# Editing a minibinder against the chromosome partition protein Smc

The target is Smc from a Chlamydiia bacterium, possibly a single domain of it: MKSLTKWKALAFESELIAKDVLSKEFLSDELFQSYSKQVQRLKVEVEGLEALQSDPIRKNLEVIETRLRILNPEHRIQTNFEFFTRKISHFQSRLELLKESLEAFNAEYTNLSMHHVKRAAIEQEIALLESQLSDAVNQREALLA

The starting minibinder has 66 residues: SNDIDAELEEELREYAEFYVIMYRDEYPDDEEAQKKLDELEKELKEASIDELMEFVIENRDEIFND

Predicted starting complex, target first:
Amino acid sequence: MKSLTKWKALAFESELIAKDVLSKEFLSDELFQSYSKQVQRLKVEVEGLEALQSDPIRKNLEVIETRLRILNPEHRIQTNFEFFTRKISHFQSRLELLKESLEAFNAEYTNLSMHHVKRAAIEQEIALLESQLSDAVNQREALLA
Amino acid sequence: SNDIDAELEEELREYAEFYVIMYRDEYPDDEEAQKKLDELEKELKEASIDELMEFVIENRDEIFND
């Protein structure tokens, strides 16, 4: 009974914070810090709950945190840095797979002229991804200027 | 603040565009998936800033995490 009441009180509080944050077009640094402290407190308080009860609250807190970072101009630089880091990682992984495919096709190069068409397609995609990777790196570096 | 709003919209559009790029790369030979992604891309292009914000928040794990 007390555990059930606490669970519902925490869930209700997280919903209230989410509604309040969603109503804002931007956040001053003071409001950002205030909401961030409330979110951190709730994260600690849900650690004592079973996963079935705590998981929905944790997901709601993640939504609140994401919106807080997007709405606060001072934190948008960090959010963009994280985004371009994710984008760079994606392009690097994609490039690795394509270069492995190219190596496999080159190992069979002597057998078929059909390999020229497939090899050229892979090489074209690699060139595109290298350009996209360079652009993402430049955009991330621009955040540090 | 108009400069901040324009930056926010541009950032949200780039986040949404990356989501589409990622999923095109994940399903390169799935014609049905590519058609659904084409439809999504068109919808995102016409989306308001509020709709883009909702999309980005809903898909934040894919956009910002590995």

The site is mostly helical. The binder's first helix lies along the target from Arg76 to Arg94, while its third helix reaches from target Glu62 toward Phe83. All structures, gains, losses and neutral effects here are computational estimates, not measurements.

Each step is compared with the parent sequence, the best design up to that point.

## Step 1: Glu11Leu and Glu14Ile

The binder takes leucine in place of Glu11 and isoleucine in place of Glu14. Glu11 pairs with target Arg76 and hydrogen-bonds to Asn80. Glu14 lies against target Phe83 and Phe84, pairs with Lys87 and hydrogen-bonds to Gln139.

The variant comes out far behind in the prediction, with no reliable placement. Losing the salt bridges is a plausible cause.

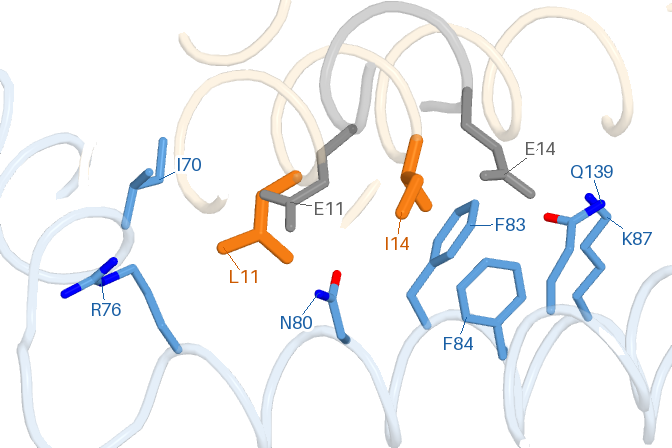
Glu11Leu and Glu14Ile near target Arg76, Asn80, Phe83 and Lys87, with old side chains gray, new ones orange and target residues blue. Dashes in these pictures mark polar contacts in a single prediction; some don't hold up in repeat predictions, and the text doesn't count them.

## Step 2: Ile21Leu

This step puts leucine in place of binder Ile21, which only grazes target Phe91.

The predicted effect is strongly negative, and the binding position becomes uncertain. So faint a contact does not explain this.

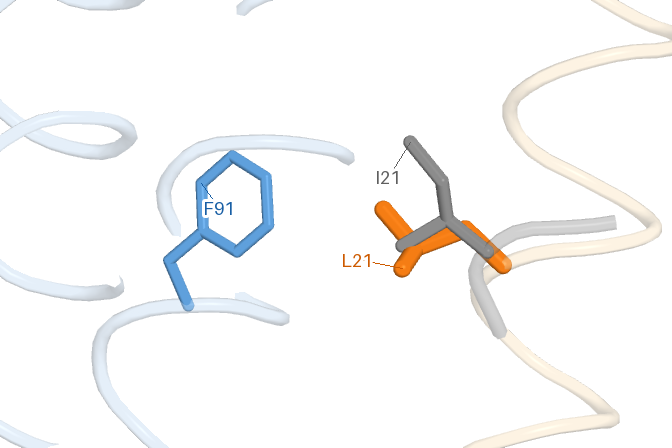
Ile21Leu beside target Phe91.

## Step 3: Glu14Leu and Asp25Phe

The binder receives leucine in place of Glu14, the partner of target Lys87, and phenylalanine in place of Asp25, which hydrogen-bonds to target His90 and pairs with Arg94.

The variant is expected to be a weaker binder and has no dependable pose. Both edits remove a charge pair, so either could be responsible.

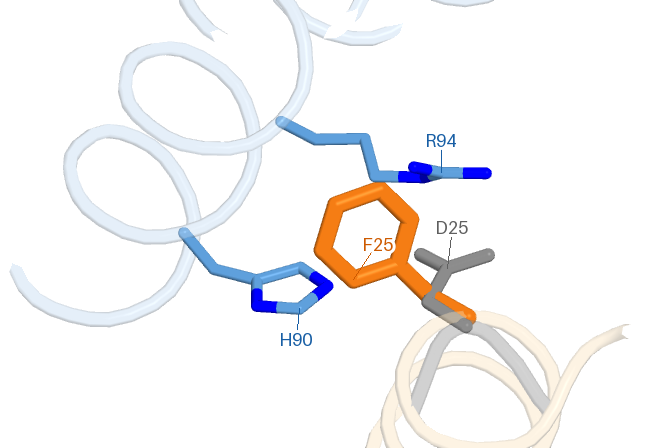
Asp25Phe near target His90 and Arg94, overlaid on the parent pose.

## Step 4: Phe64Met

Here the edit is methionine in place of binder Phe64, which rests on target Thr79 and Phe83.

The modelled interface deteriorates sharply, leaving no trustworthy arrangement. A flexible chain probably cannot reproduce the broad packing of a ring.

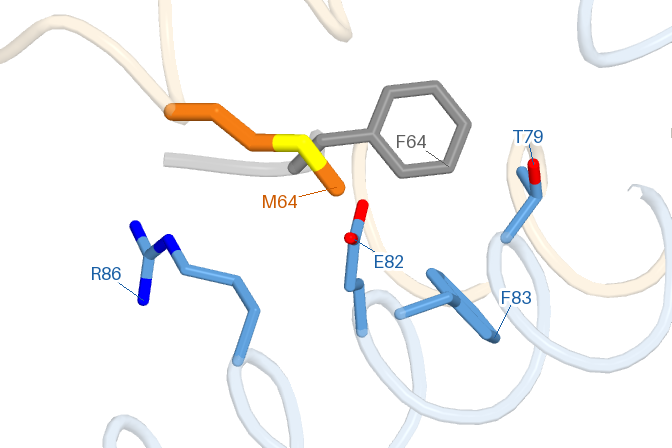
Phe64Met near target Thr79 and Phe83, overlaid on the parent pose.

## Step 5: Glu11Arg and Tyr15Ile

The binder takes arginine in place of Glu11, the partner of target Arg76, and isoleucine in place of Tyr15, which hydrogen-bonds to target Asn80 and leans on Phe83.

This pair falls far behind in the prediction and cannot be placed confidently. Repulsion from target Arg76 and the missing ring may both contribute.

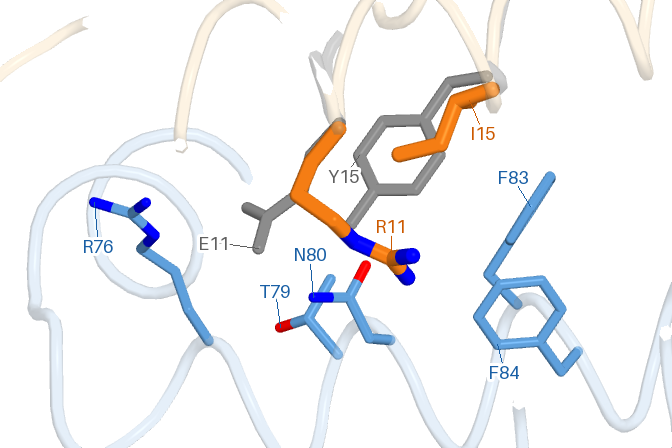
Glu11Arg and Tyr15Ile near target Arg76, Asn80 and Phe83, overlaid on the parent pose.

## Step 6: Glu14Ile

This step tests isoleucine in place of binder Glu14 alone. The glutamate touches target Phe83, Phe84, Lys87 and Gln139.

A much weaker binder is expected, without a settled pose. This edit could therefore account for step 1 by itself. Despite the neighboring rings, the position appears to need a polar tip.

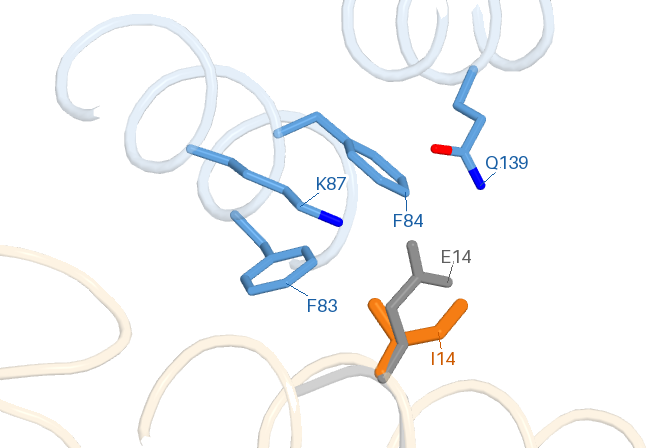
Glu14Ile among target Phe83, Phe84, Lys87 and Gln139, overlaid on the parent pose.

## Step 7: Ile49Lys

The third helix receives lysine in place of binder Ile49, which has no consistent contact with the target.

The variant comes out ahead in the prediction and becomes the parent sequence. Lys49 just brushes target Glu25, while binder Glu11 stops packing against target Asn80. Charge attraction may help, but the contacts explain little.

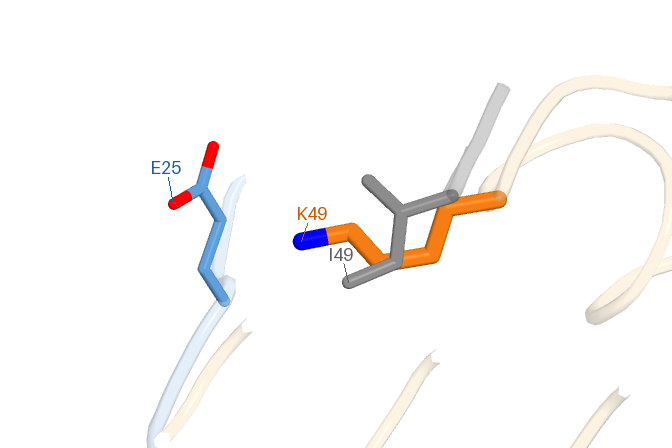
Ile49Lys near target Glu25.

## Step 8: Asp25Gly, Glu54Ala and Arg60Gln

The binder takes glycine in place of Asp25, alanine in place of Glu54 and glutamine in place of Arg60. Asp25 engages target His90 and Arg94, Glu54 has no lasting partner, and Arg60 pairs with target Glu62 and lies on Thr66.

The modelled interface deteriorates greatly. Gly25 hardly reaches target Arg94, Ala54 stays out of contact, and Gln60 hydrogen-bonds to target Thr66. Binder Ile4 and Ile21 now pack against target Phe26 and Phe91 respectively, but the lost salt bridges probably matter more.

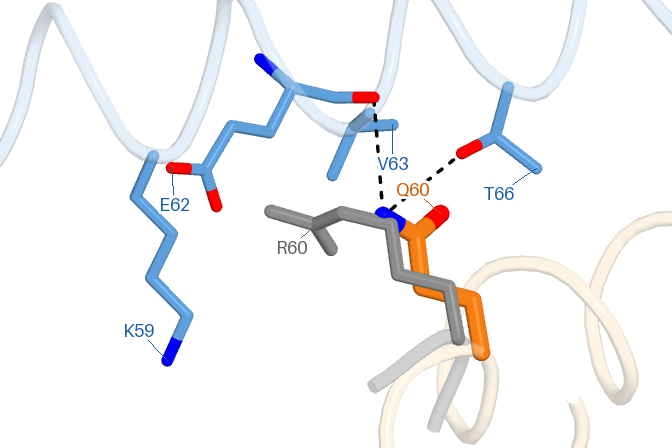
Arg60Gln near target Glu62 and Thr66.

## Step 9: Glu11His

The edit is histidine in place of binder Glu11, which pairs with target Arg76 and hydrogen-bonds to Asn80.

The predicted effect is negative. His11 keeps the hydrogen bond and packs on target Asn80, but the salt bridge disappears. Binder Glu14 also loses target Phe84 and Lys87, suggesting that the acid at position 11 helps seat the helix.

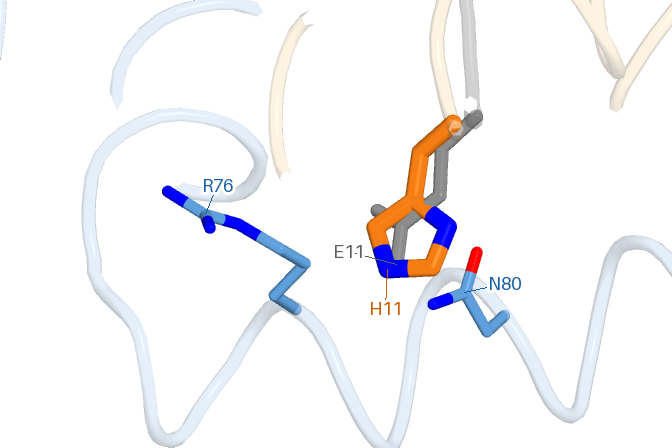
Glu11His beside target Arg76 and Asn80.

## Step 10: Ile4Trp, Met22Ile and Ile57Val

The binder receives tryptophan in place of Ile4, isoleucine in place of Met22 and valine in place of Ile57. Ile4 skims target Arg76, Met22 rests on target His90, and Ile57 lies against target Val63 and Arg67.

The modelled interface improves, and all three edits enter the parent sequence. Trp4 hydrogen-bonds to the backbone of target Glu25 and packs against Phe26, Leu71, Pro73 and Arg76. Ile22 retains target His90, and Val57 adds target Thr66. Binder Met53 gains target Arg67 and Leu71, while binder Leu8 leaves target Arg76.

Tryptophan's large ring and hydrogen-bond donor seem well suited to this largely nonpolar patch, though the credit cannot be divided among the edits.

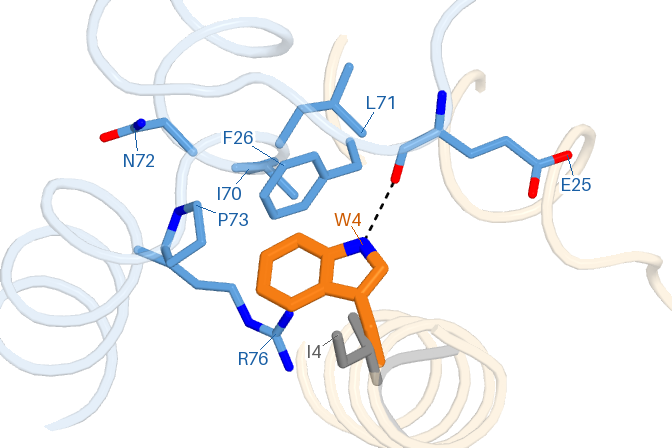
Ile4Trp among target Glu25, Phe26, Leu71, Pro73 and Arg76.

## Step 11: Glu14Ala, Phe18Leu and Asn65Asp

The binder takes alanine in place of Glu14, leucine in place of Phe18 and aspartate in place of Asn65. In this parent, Glu14 lies on target Phe83, Phe18 spans target Phe83, Arg86, Lys87 and His90, and Asn65 has a backbone hydrogen bond with target Arg86.

The prediction puts the variant far behind, with its position unresolved. Shrinking two central side chains may leave gaps.

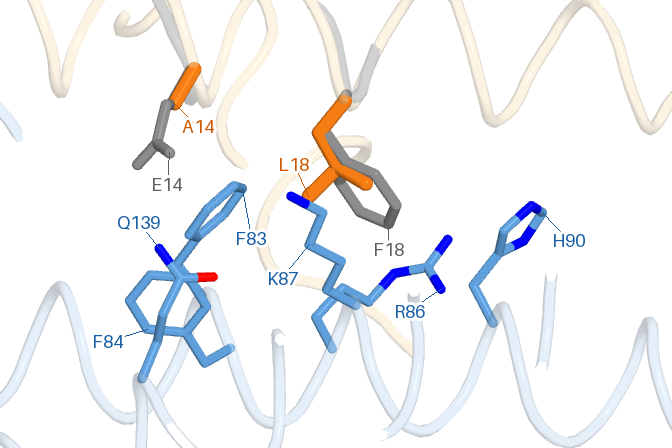
Glu14Ala and Phe18Leu near target Phe83, Lys87 and His90, overlaid on the parent pose.

## Step 12: Glu7Gln, Ile22Gln and Ile63Met

The binder receives glutamine in place of both Glu7 and Ile22, and methionine in place of Ile63. These residues respectively pair with target Arg76, rest on target His90 and touch target Phe83.

Predicted binding is much weaker, and no convincing pose emerges. The lost charge, the altered packing or both could be the cause.

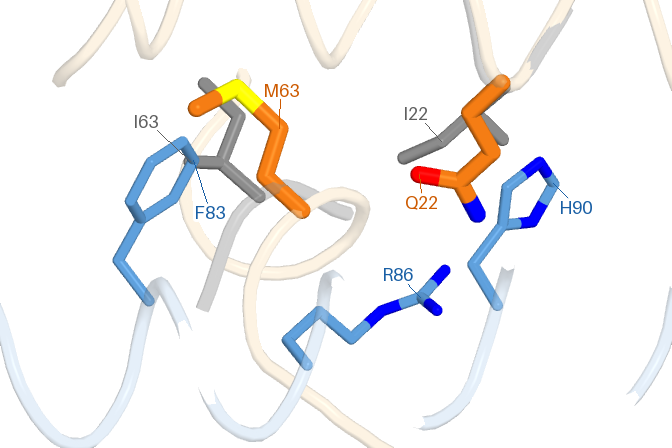
Ile22Gln and Ile63Met near target His90 and Phe83, overlaid on the parent pose.

## Step 13: Trp4Tyr and Phe18Leu

The binder takes tyrosine in place of Trp4, which covers the patch around target Phe26 and Leu71, and leucine in place of Phe18, which stretches from target Phe83 to His90.

The predicted effect is heavily negative, with no reliable docking position. Leu18 also appears in step 11, making it a suspect, but it is never tested alone.

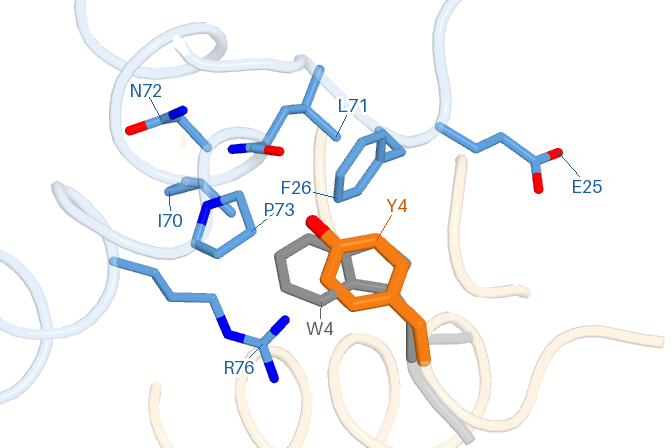
Trp4Tyr near target Phe26, Leu71 and Pro73, overlaid on the parent pose.

## Step 14: Tyr15Phe and Asn65Met

The binder receives phenylalanine in place of Tyr15, which touches target Asn80 and Phe83, and methionine in place of Asn65, which has a backbone bond with target Arg86.

This variant is expected to be a stronger binder and becomes the parent sequence. Phe15 gives up the hydrogen bond to target Asn80 and packs on Thr79 as well as Phe83. Met65 preserves the backbone bond. The ring may sit better without its hydroxyl, although neither edit is isolated.

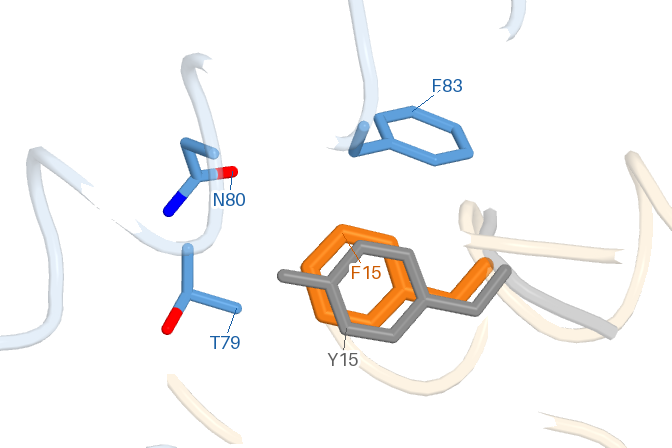
Tyr15Phe beside target Thr79, Asn80 and Phe83.

## Step 15: Asn2Ser and Met65Gln

The binder takes serine in place of Asn2, which has no steady target contact, and glutamine in place of Met65, which has the backbone bond with target Arg86.

The predicted effect is about neutral, so the parent sequence stays. Ser2 finds no partner, and Gln65 keeps the bond.

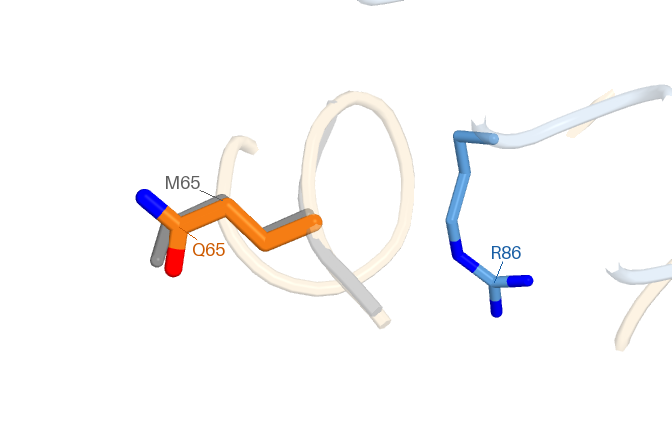
Met65Gln beside target Arg86.

## Step 16: Glu14Ile and Glu62Asp

The binder receives isoleucine in place of Glu14, which now touches target Phe83, Phe84 and Lys87, and aspartate in place of its own Glu62, which has a backbone bond with target Arg86.

The modelled interface deteriorates severely and loses a definite pose. Ile14 is the likely cause given step 6, so little can be said about Asp62.

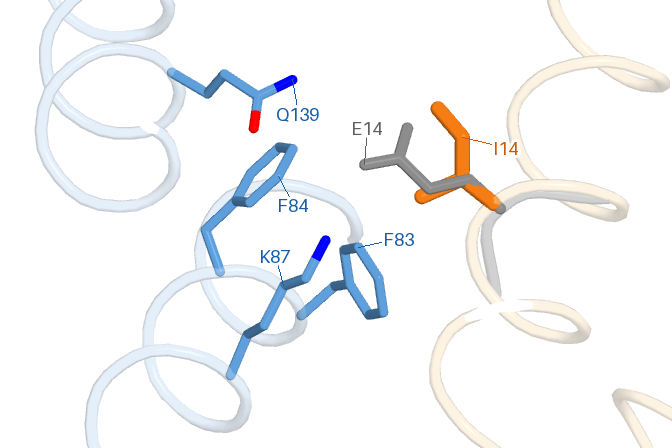
Glu14Ile near target Phe83, Phe84 and Lys87, overlaid on the parent pose.

## Step 17: Arg60Gln and Asp66Tyr

The binder takes glutamine in place of Arg60, the partner of target Glu62, and tyrosine in place of Asp66, which pairs with target Arg86 and hydrogen-bonds to Ser89.

The variant comes out far behind in the prediction, its placement uncertain. As in step 8, removing Arg60 along with another charge pair may be too costly.

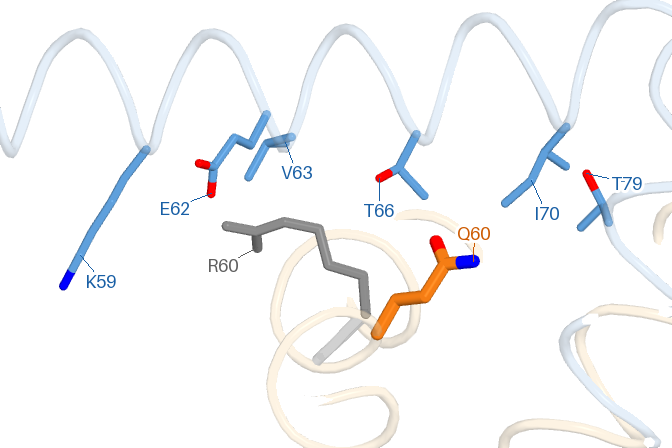
Arg60Gln near target Glu62 and Thr66, overlaid on the parent pose.

## Step 18: Met65Gln

This step tests glutamine in place of binder Met65 alone, where the only contact is the backbone bond with target Arg86.

The modelled interface is essentially unchanged, and the parent sequence is kept. The bond persists, probably because it depends little on the side chain.

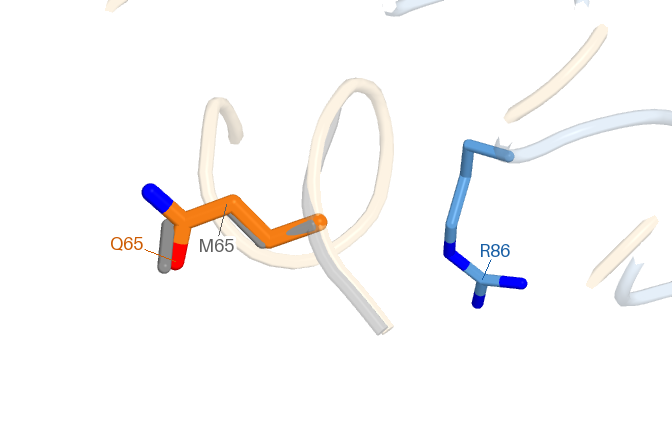
Met65Gln next to target Arg86.

## The resulting design

The best design overall comes from step 14: SNDWDAELEEELREFAEFYVIIYRDEYPDDEEAQKKLDELEKELKEASKDELMEFVVENRDEIFMD

It carries Ile4Trp, Tyr15Phe, Met22Ile, Ile49Lys, Ile57Val and Asn65Met. It comes out far ahead of the starting design in the prediction, and its interface is modelled with confidence.

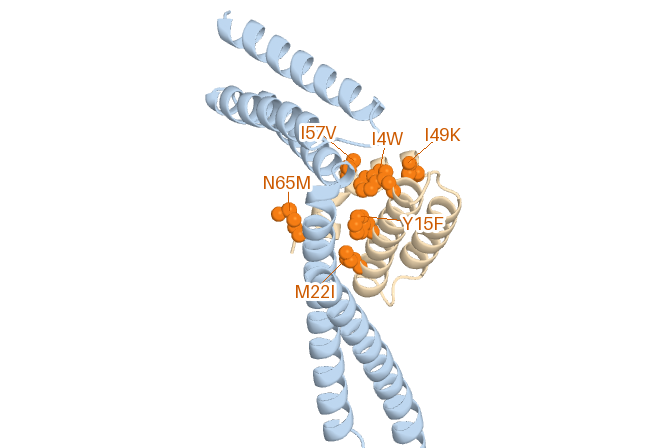
The final complex, with the target pale blue, the binder pale orange and side chains that differ from the start as orange spheres.

## What this target wants from a binder

The predictions favor a nonpolar center around target Phe83, supplied by binder Phe15, Phe18, Ile63 and Phe64. Binder Trp4 extends the interface to target Phe26, Leu71 and Pro73, while Met53 and Val57 cover the target helix from Val63 to Leu71, and Ile22 rests on target His90.

Around this packing, they favor complementary charges: binder Glu7 and Glu11 for target Arg76, Glu14 for target Lys87, Asp25 for target Arg94, Asp66 for target Arg86, and Arg60 for target Glu62. Single edits support Glu11, Glu14 and Phe64 directly, along with Ile21 and Lys49, whose roles are less clear. The other preferences rest on contacts and combined edits.

Binder position 65 accepts methionine or glutamine. The predictions argue against trading the interface acids for hydrophobic residues, or replacing the central rings with aliphatic side chains.